Editing a minibinder against an McjB C-terminal domain protein

The target is the microcin J25-processing protein McjB C-terminal domain-containing protein from Lachnospiraceae.

Target sequence: MGIIARGYRFIRYNEHKALTLKAWVLSARFRFQMLYEDTAKLNKKWGIEGEETPEEATLDEYRFCKRVAYAVNQVCNKTKWESKCLVRALTAQRLMAEKGIESTMYLGCKELDGKMVAHAWIRVGRMYVTGGNGTAEGYGVVAKFKSRMK

Starting binder: MSKKEFRKLIIKLFKQMKKSYKKQLKNKKLRKKILKMYKLLIKAEKKFLKSGNVEYLRQALIQAIIFIMKYLQ

Here is the predicted structure of the unmutated complex.
Amino acid sequence: MGIIARGYRFIRYNEHKALTLKAWVLSARFRFQMLYEDTAKLNKKWGIEGEETPEEATLDEYRFCKRVAYAVNQVCNKTKWESKCLVRALTAQRLMAEKGIESTMYLGCKELDGKMVAHAWIRVGRMYVTGGNGTAEGYGVVAKFKSRMK
Amino acid sequence: MSKKEFRKLIIKLFKQMKKSYKKQLKNKKLRKKILKMYKLLIKAEKKFLKSGNVEYLRQALIQAIIFIMKYLQ
């Protein structure tokens, strides 16, 4: 493997570390917001309610979203705070928005064993970046948010 | 989602909030939050009944599922 390939691997390793650090910081911020912000105001910050992004995205966008998914899940698997799916989705939303990538975040619920359970997931193009495809898992969509690009 | 579907979900959430409140006898902070959410659901139902505007139910449902994700899962 030549010097160019080794240089490329070094650069990608450092980009992953930077992305992981951002994911750590953002997940902590969003957890803080969840703990201390009024629920009535919380969802107004998540984007344009009722709108969806297209099912198309570029290859470069999909590649970045895969890196986001990996970093967010890696960080959030190591944390103890509740509401992991919502924090994951919000963290991914912010990271993707910083690169000019629009997303659709979904909030859904279903009945499981006699009680309501809720889930949050986020999509770019045809990729479900965090939280999986909640509709395929039986969640009914209650709200959707198209990310704001600043 | 139709008005009928929103009402069905709101009713299920009333039941779940009541049930969760009864289960959390030792956690006074959580019981207080559940009661607040229960009151919010009541207020939204009343506003819907007065106006016919389903948006009150939809906003309450959003808040309730966020509450479930924060505290009950």

All structures and binding outcomes here are computed predictions, untested by experiment.

Step 1. With p.Lys70Gln, predicted binding is improved. On binder helix 4, glutamine keeps lysine's packing and hydrogen bond with target Met34 and gives up a bond to Ser83. It also reaches the target's Leu42 and bonds to Thr39 and the Glu37 backbone. A shorter, neutral side chain may suit this partly hydrophobic spot. This design becomes the baseline.

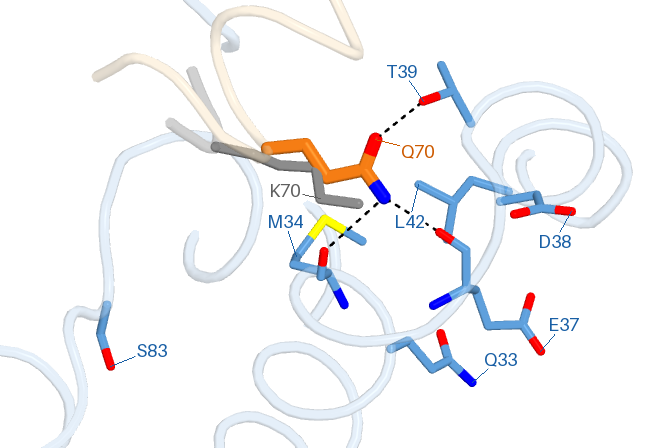
The p.Lys70Gln edit, with the old side chain gray, the new one orange, and target residues including Met34, Glu37 and Thr39 blue. Throughout, dashed lines are the polar contacts of just the one model drawn; the text goes by what most predictions agree on, which may be fewer bonds.

Step 2. The pair p.Lys33Asn + p.Gln73Ala is expected to hurt and is dropped. Binder Lys33, on helix 3, only grazes target Leu35, whereas the terminal Gln73 rests against target Ala118 and hydrogen bonds to its backbone. Alanine does neither, making it the likelier cause, though the edits are not separated.

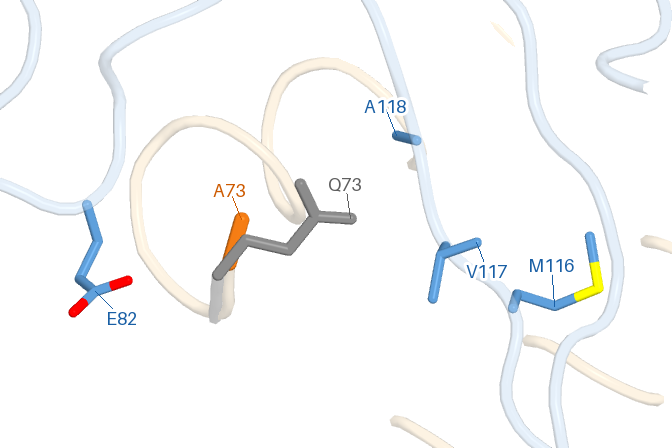
The p.Gln73Ala edit beside target Glu82, Val117 and Ala118.

Step 3. After p.Gln16Glu + p.Met69His, computed binding goes down, so the baseline stays. On binder helix 1, residue 16 trades its contacts with target Met116 for Lys115. On helix 4, His69 still meets target Leu86, Ala118 and His119 but loses Cys85. A polar ring may fit this largely nonpolar pocket poorly.

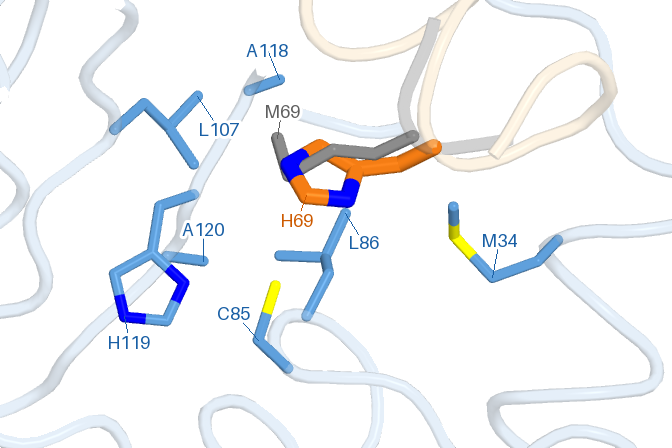
The p.Met69His edit among target Cys85, Leu86, Ala118 and His119.

Step 4. The predicted effect of p.Phe67Gln is negative, and it is discarded. Both side chains merely brush target Thr39, so direct contacts explain little. Binder Gln70 loses its bond to target Met34, hinting that a hydrophobic residue at 67 helps position helix 4.

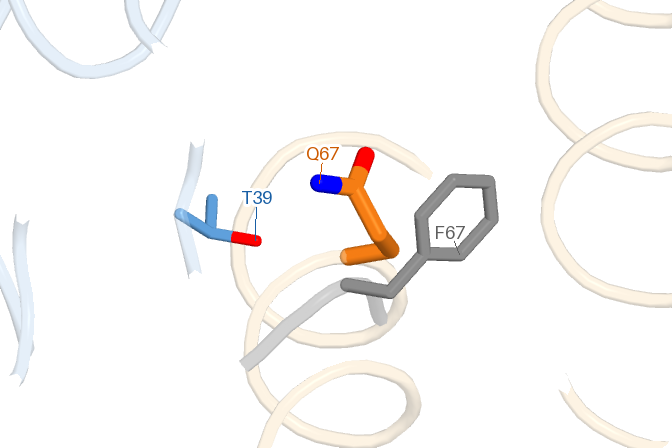
The p.Phe67Gln edit near target Thr39.

Step 5. Predicted binding is reduced by p.Ile68Leu + p.Gln70His, and neither is kept. Binder Leu68 sits against target Met116 more fully than isoleucine does. His70 keeps target Met34 and adds Leu35, but loses Leu42 and the bonds to Glu37 and Thr39. Its rigid ring may be awkward here, although either edit could be responsible.

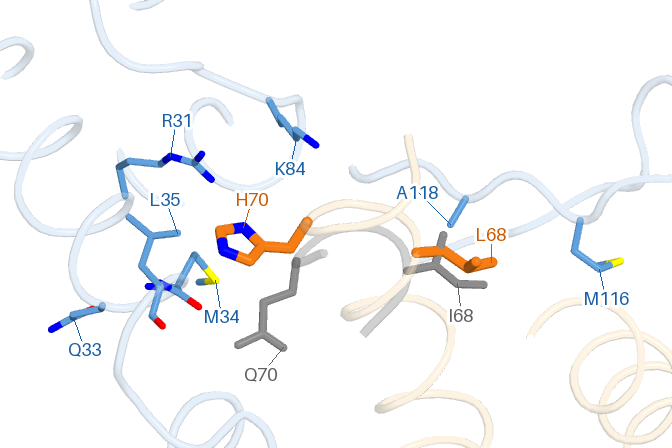
The p.Ile68Leu + p.Gln70His edits with target Met34, Leu35, Met116 and Ala118.

Step 6. On its own, p.Gln16Glu leaves predicted binding unchanged, and the baseline holds. Glutamate, like the similarly shaped glutamine, lies against target Met116 and bonds to its backbone. This points to binder His69 as the problem in step 3.

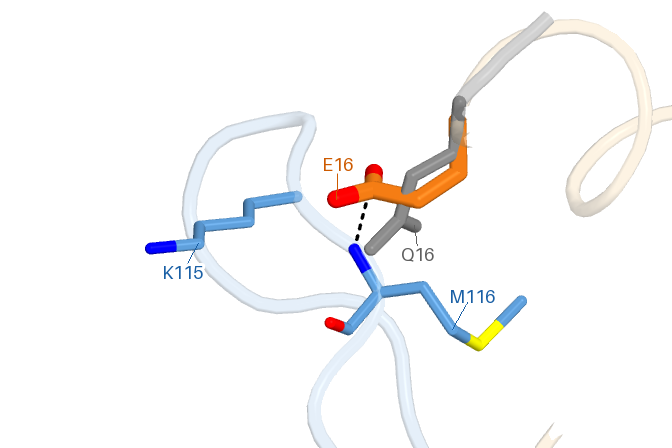
The p.Gln16Glu edit beside target Lys115 and Met116.

Step 7. With p.Lys19Tyr + p.Ile66Tyr, computed binding goes down, and both are set aside. Binder residue 19 has no lasting target contact in either form. At 66, tyrosine keeps target Thr39 and Trp46 but exchanges Asn43 and Leu107 for Met34 and Leu86. The ring may be too long for isoleucine's niche, though its effect is not isolated.

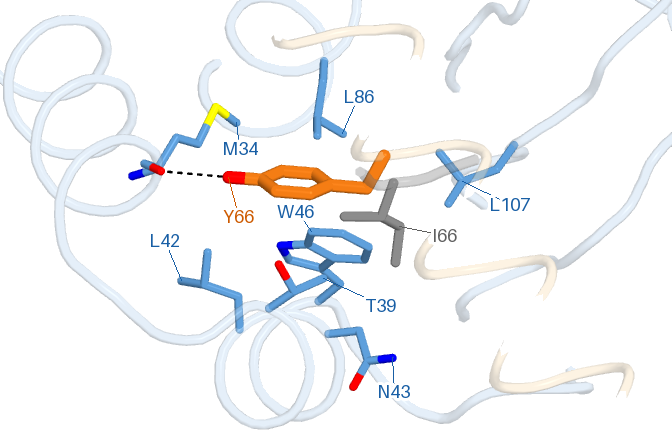
The p.Ile66Tyr edit among target Met34, Thr39, Trp46 and Leu107.

Step 8. The predicted effect of p.Lys12Gln + p.Met69Phe is neutral, so neither is adopted. Binder Phe69 retains methionine's partners and adds target Ala120, suggesting that the pocket accepts a nonpolar ring. Binder residue 12 loses its salt bridge to target Glu111, but binder Lys8 forms one instead.

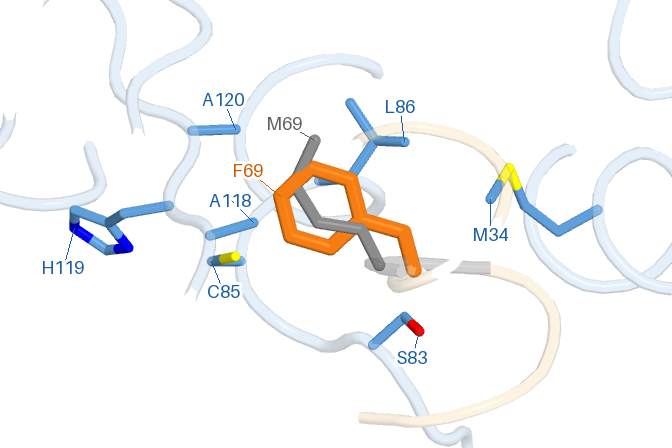
The p.Met69Phe edit among target Cys85, Leu86, His119 and Ala120.

Step 9. For p.Ile65His + p.Phe67His, predicted binding is sharply reduced, and the pair is rejected. Binder Ile65 lies on the target's strands at Leu107, Gly108, Cys109 and Val142. Histidine bonds to the target's Gly108 and His119 backbones but leaves Cys109 and Val142, while binder His67 loses a faint touch on target Thr39. Replacing hydrophobic residues with polar rings probably costs more than the new bonds repay.

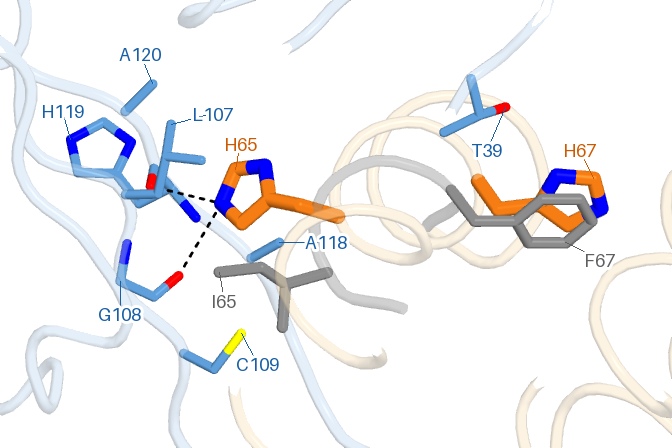
The p.Ile65His + p.Phe67His edits with target Thr39, Leu107, Gly108 and His119.

Step 10. Combining p.Lys8Glu + p.Gln16Glu leaves computed binding level, and the baseline stands. Neither lysine nor glutamate at binder position 8 engages the target consistently, and Glu16 again preserves the contacts with target Met116. That may be why helix 1 tolerates the extra negative charge.

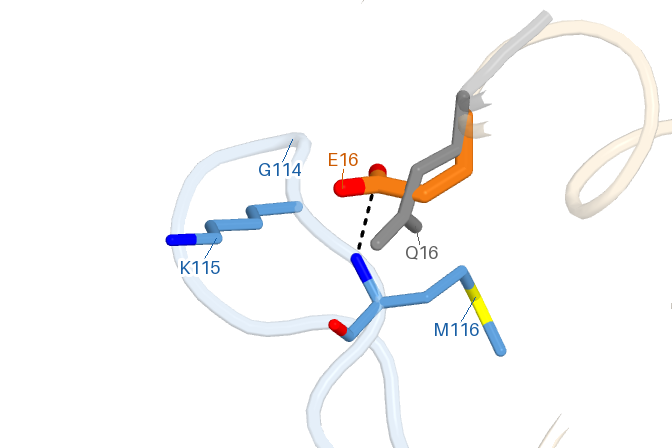
The p.Gln16Glu edit near target Gly114, Lys115 and Met116.

Step 11. With p.Lys12Arg, predicted binding is unchanged, so lysine stays. Arginine carries the same charge and reproduces both the salt bridge to target Glu111 and the packing against Glu111 and Met116.

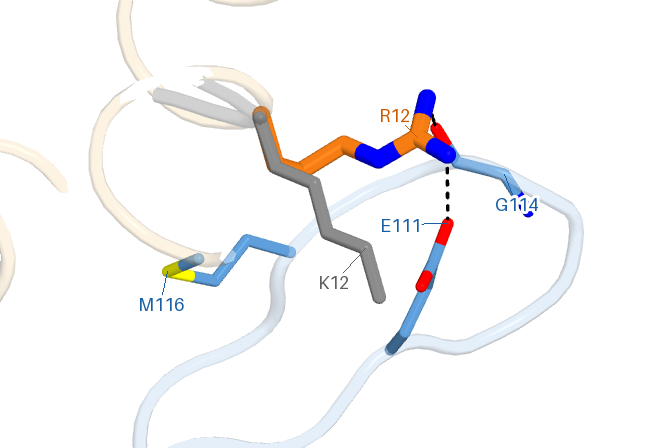
The p.Lys12Arg edit beside target Glu111 and Met116.

Step 12. The pair p.Ile65Leu + p.Phe67Leu is expected to make little difference and is not carried forward. Binder Leu65 still covers target Gly108, Cys109 and Val142, swapping Leu107 for Ala118. Binder residue 67 loses only its glancing contact with target Thr39. Both positions remain hydrophobic, which plausibly explains the contrast with step 9.

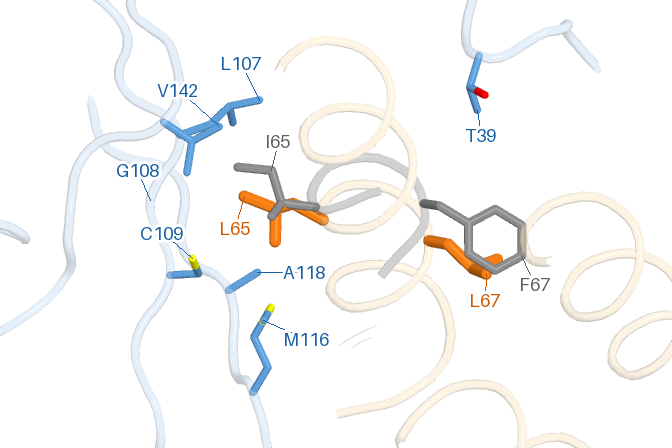
The p.Ile65Leu + p.Phe67Leu edits with target Thr39, Cys109, Ala118 and Val142.

Step 13. After p.Gln70Val, computed binding holds steady, and glutamine is retained. Valine still touches target Met34 but cannot make glutamine's side-chain hydrogen bonds. The gain in step 1 may therefore owe more to removing lysine than to adding those bonds.

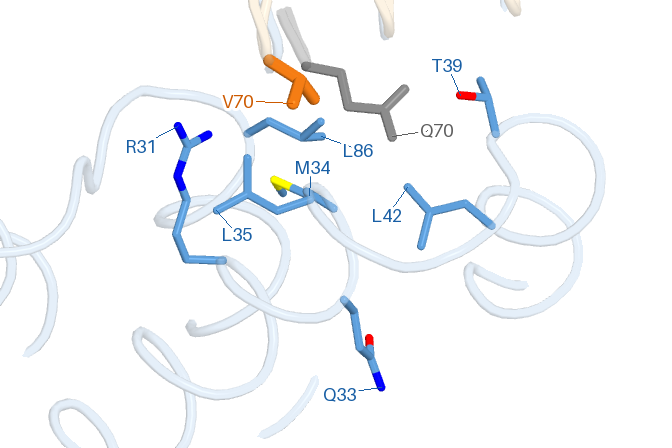
The p.Gln70Val edit near target Arg31, Met34 and Thr39.

Step 14. The predicted effect of p.Ile65Trp is negative, so isoleucine remains. Tryptophan reaches target Leu86 and Ala118 through Ala120 and bonds to the Gly108 backbone, yet abandons Cys109 and Val142. Binder Ile66 and Met69 lose target Leu107 and Leu86, respectively, suggesting that the bulky ring displaces its neighbors.

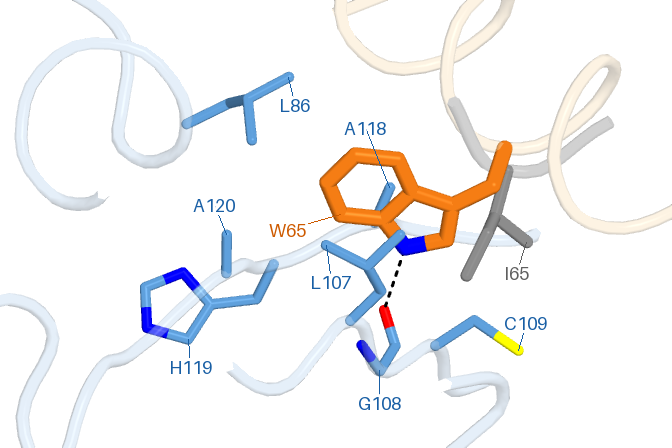
The p.Ile65Trp edit among target Leu86, Leu107, Gly108 and His119.

Step 15. Together, p.Ile65Gln + p.Gln73Tyr are expected to hurt, and both are dropped. Binder Gln65 keeps target Leu107, Cys109 and Val142, but places a polar amide on that nonpolar surface. Binder Tyr73 preserves the bond to target Ala118 without the packing. Either change could contribute.

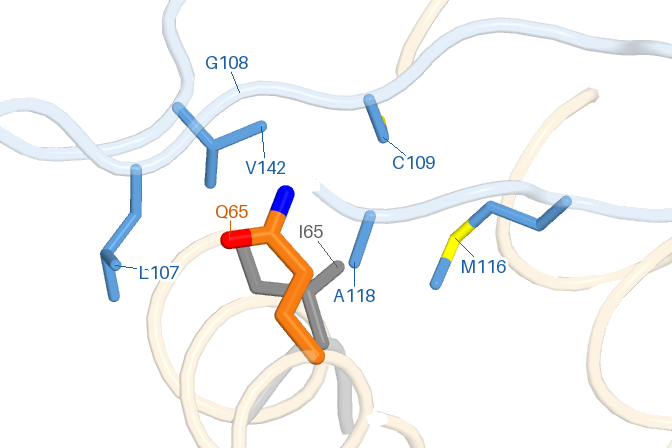
The p.Ile65Gln edit beside target Leu107, Cys109 and Val142.

Step 16. With p.Tyr71Arg, computed binding goes down, leaving the baseline in place. On binder helix 4, tyrosine skims target Met34, Leu35, Glu37 and Thr39, whereas arginine bonds to the Leu35 backbone. These contacts do not clearly account for the decline.

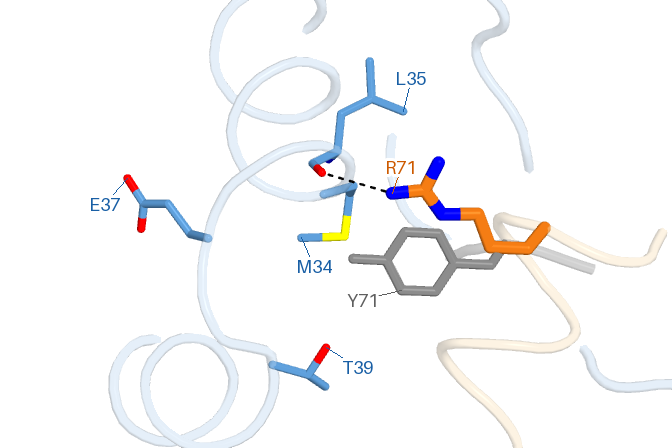
The p.Tyr71Arg edit near target Met34, Leu35, Glu37 and Thr39.

Step 17. For p.Lys12Ala, predicted binding is unchanged, and the edit is not kept. Alanine loses the salt bridge to target Glu111 and the packing against Met116, which binder Ile68 now contacts. The salt bridge appears dispensable.

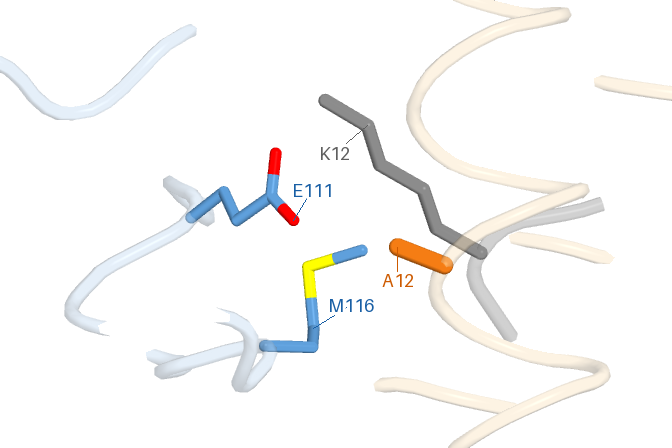
The p.Lys12Ala edit beside target Glu111 and Met116.

Step 18. With p.Leu13Phe + p.Phe67Leu, computed binding goes up, and both join the baseline. On binder helix 1, Leu13 meets only target Met116, while phenylalanine also spans Cys109, Gly140 and Val142. Binder Ile10 gains target Val142, and binder Gln16 bonds to target Glu111 as the Lys12 salt bridge disappears. Residue 67 still only grazes target Thr39, so the broader packing at 13 is the likelier source, though it is never tried alone.

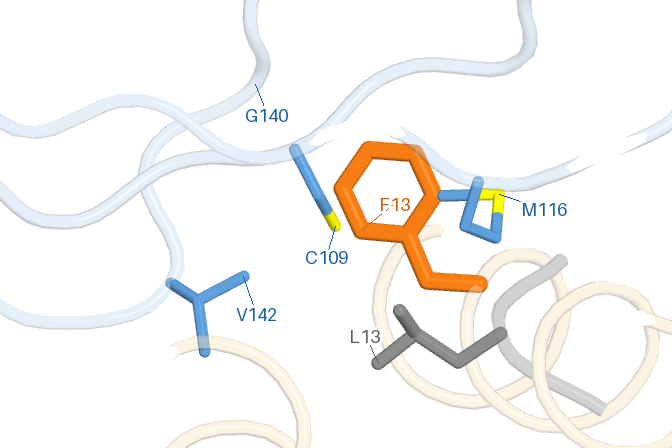
The p.Leu13Phe edit, with the old binder superimposed on the new pose, beside target Cys109, Met116, Gly140 and Val142.

The best design overall is p.Leu13Phe + p.Phe67Leu + p.Lys70Gln. Its predicted binding is greatly improved over the start, and its interface is modelled with confidence.

Final binder: MSKKEFRKLIIKFFKQMKKSYKKQLKNKKLRKKILKMYKLLIKAEKKFLKSGNVEYLRQALIQAIILIMQYLQ

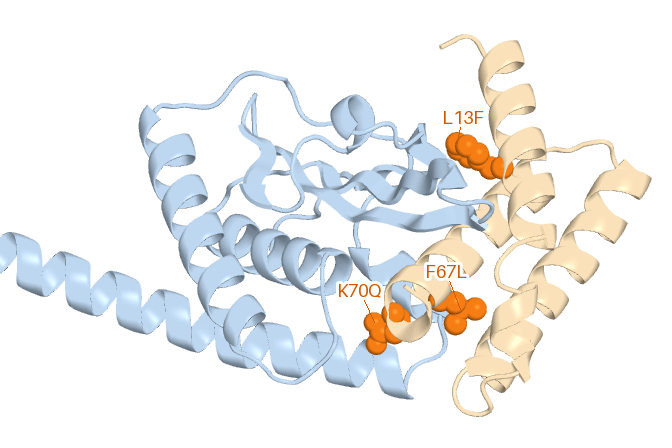
The final complex, with the target pale blue, the binder pale orange and the side chains that differ from the start as orange spheres.

The predictions favor a hydrophobic face on binder helix 4. Position 65 suits isoleucine or leucine over target Cys109 and Val142, position 66 suits isoleucine against target Trp46, and position 69 suits methionine or phenylalanine by target Cys85 and Leu86. Beside target Met34, binder position 70 does best with neutral glutamine or valine. The predictions also favor keeping binder position 67 hydrophobic, retaining Tyr71, and leaving Gln73 against target Ala118.

On binder helix 1, Phe13 appears to extend the nonpolar coverage of the target's strands. Position 16 accepts glutamine or glutamate, and charge at 8 and 12 matters little.

The clearest binder residues to avoid are Trp65, Gln67, Lys70 and Arg71. Paired edits also cast doubt on His65, Gln65, Tyr66, His69, His70 and replacements for Gln73. In these models, a new hydrogen bond is generally a poor trade for well-fitted nonpolar packing.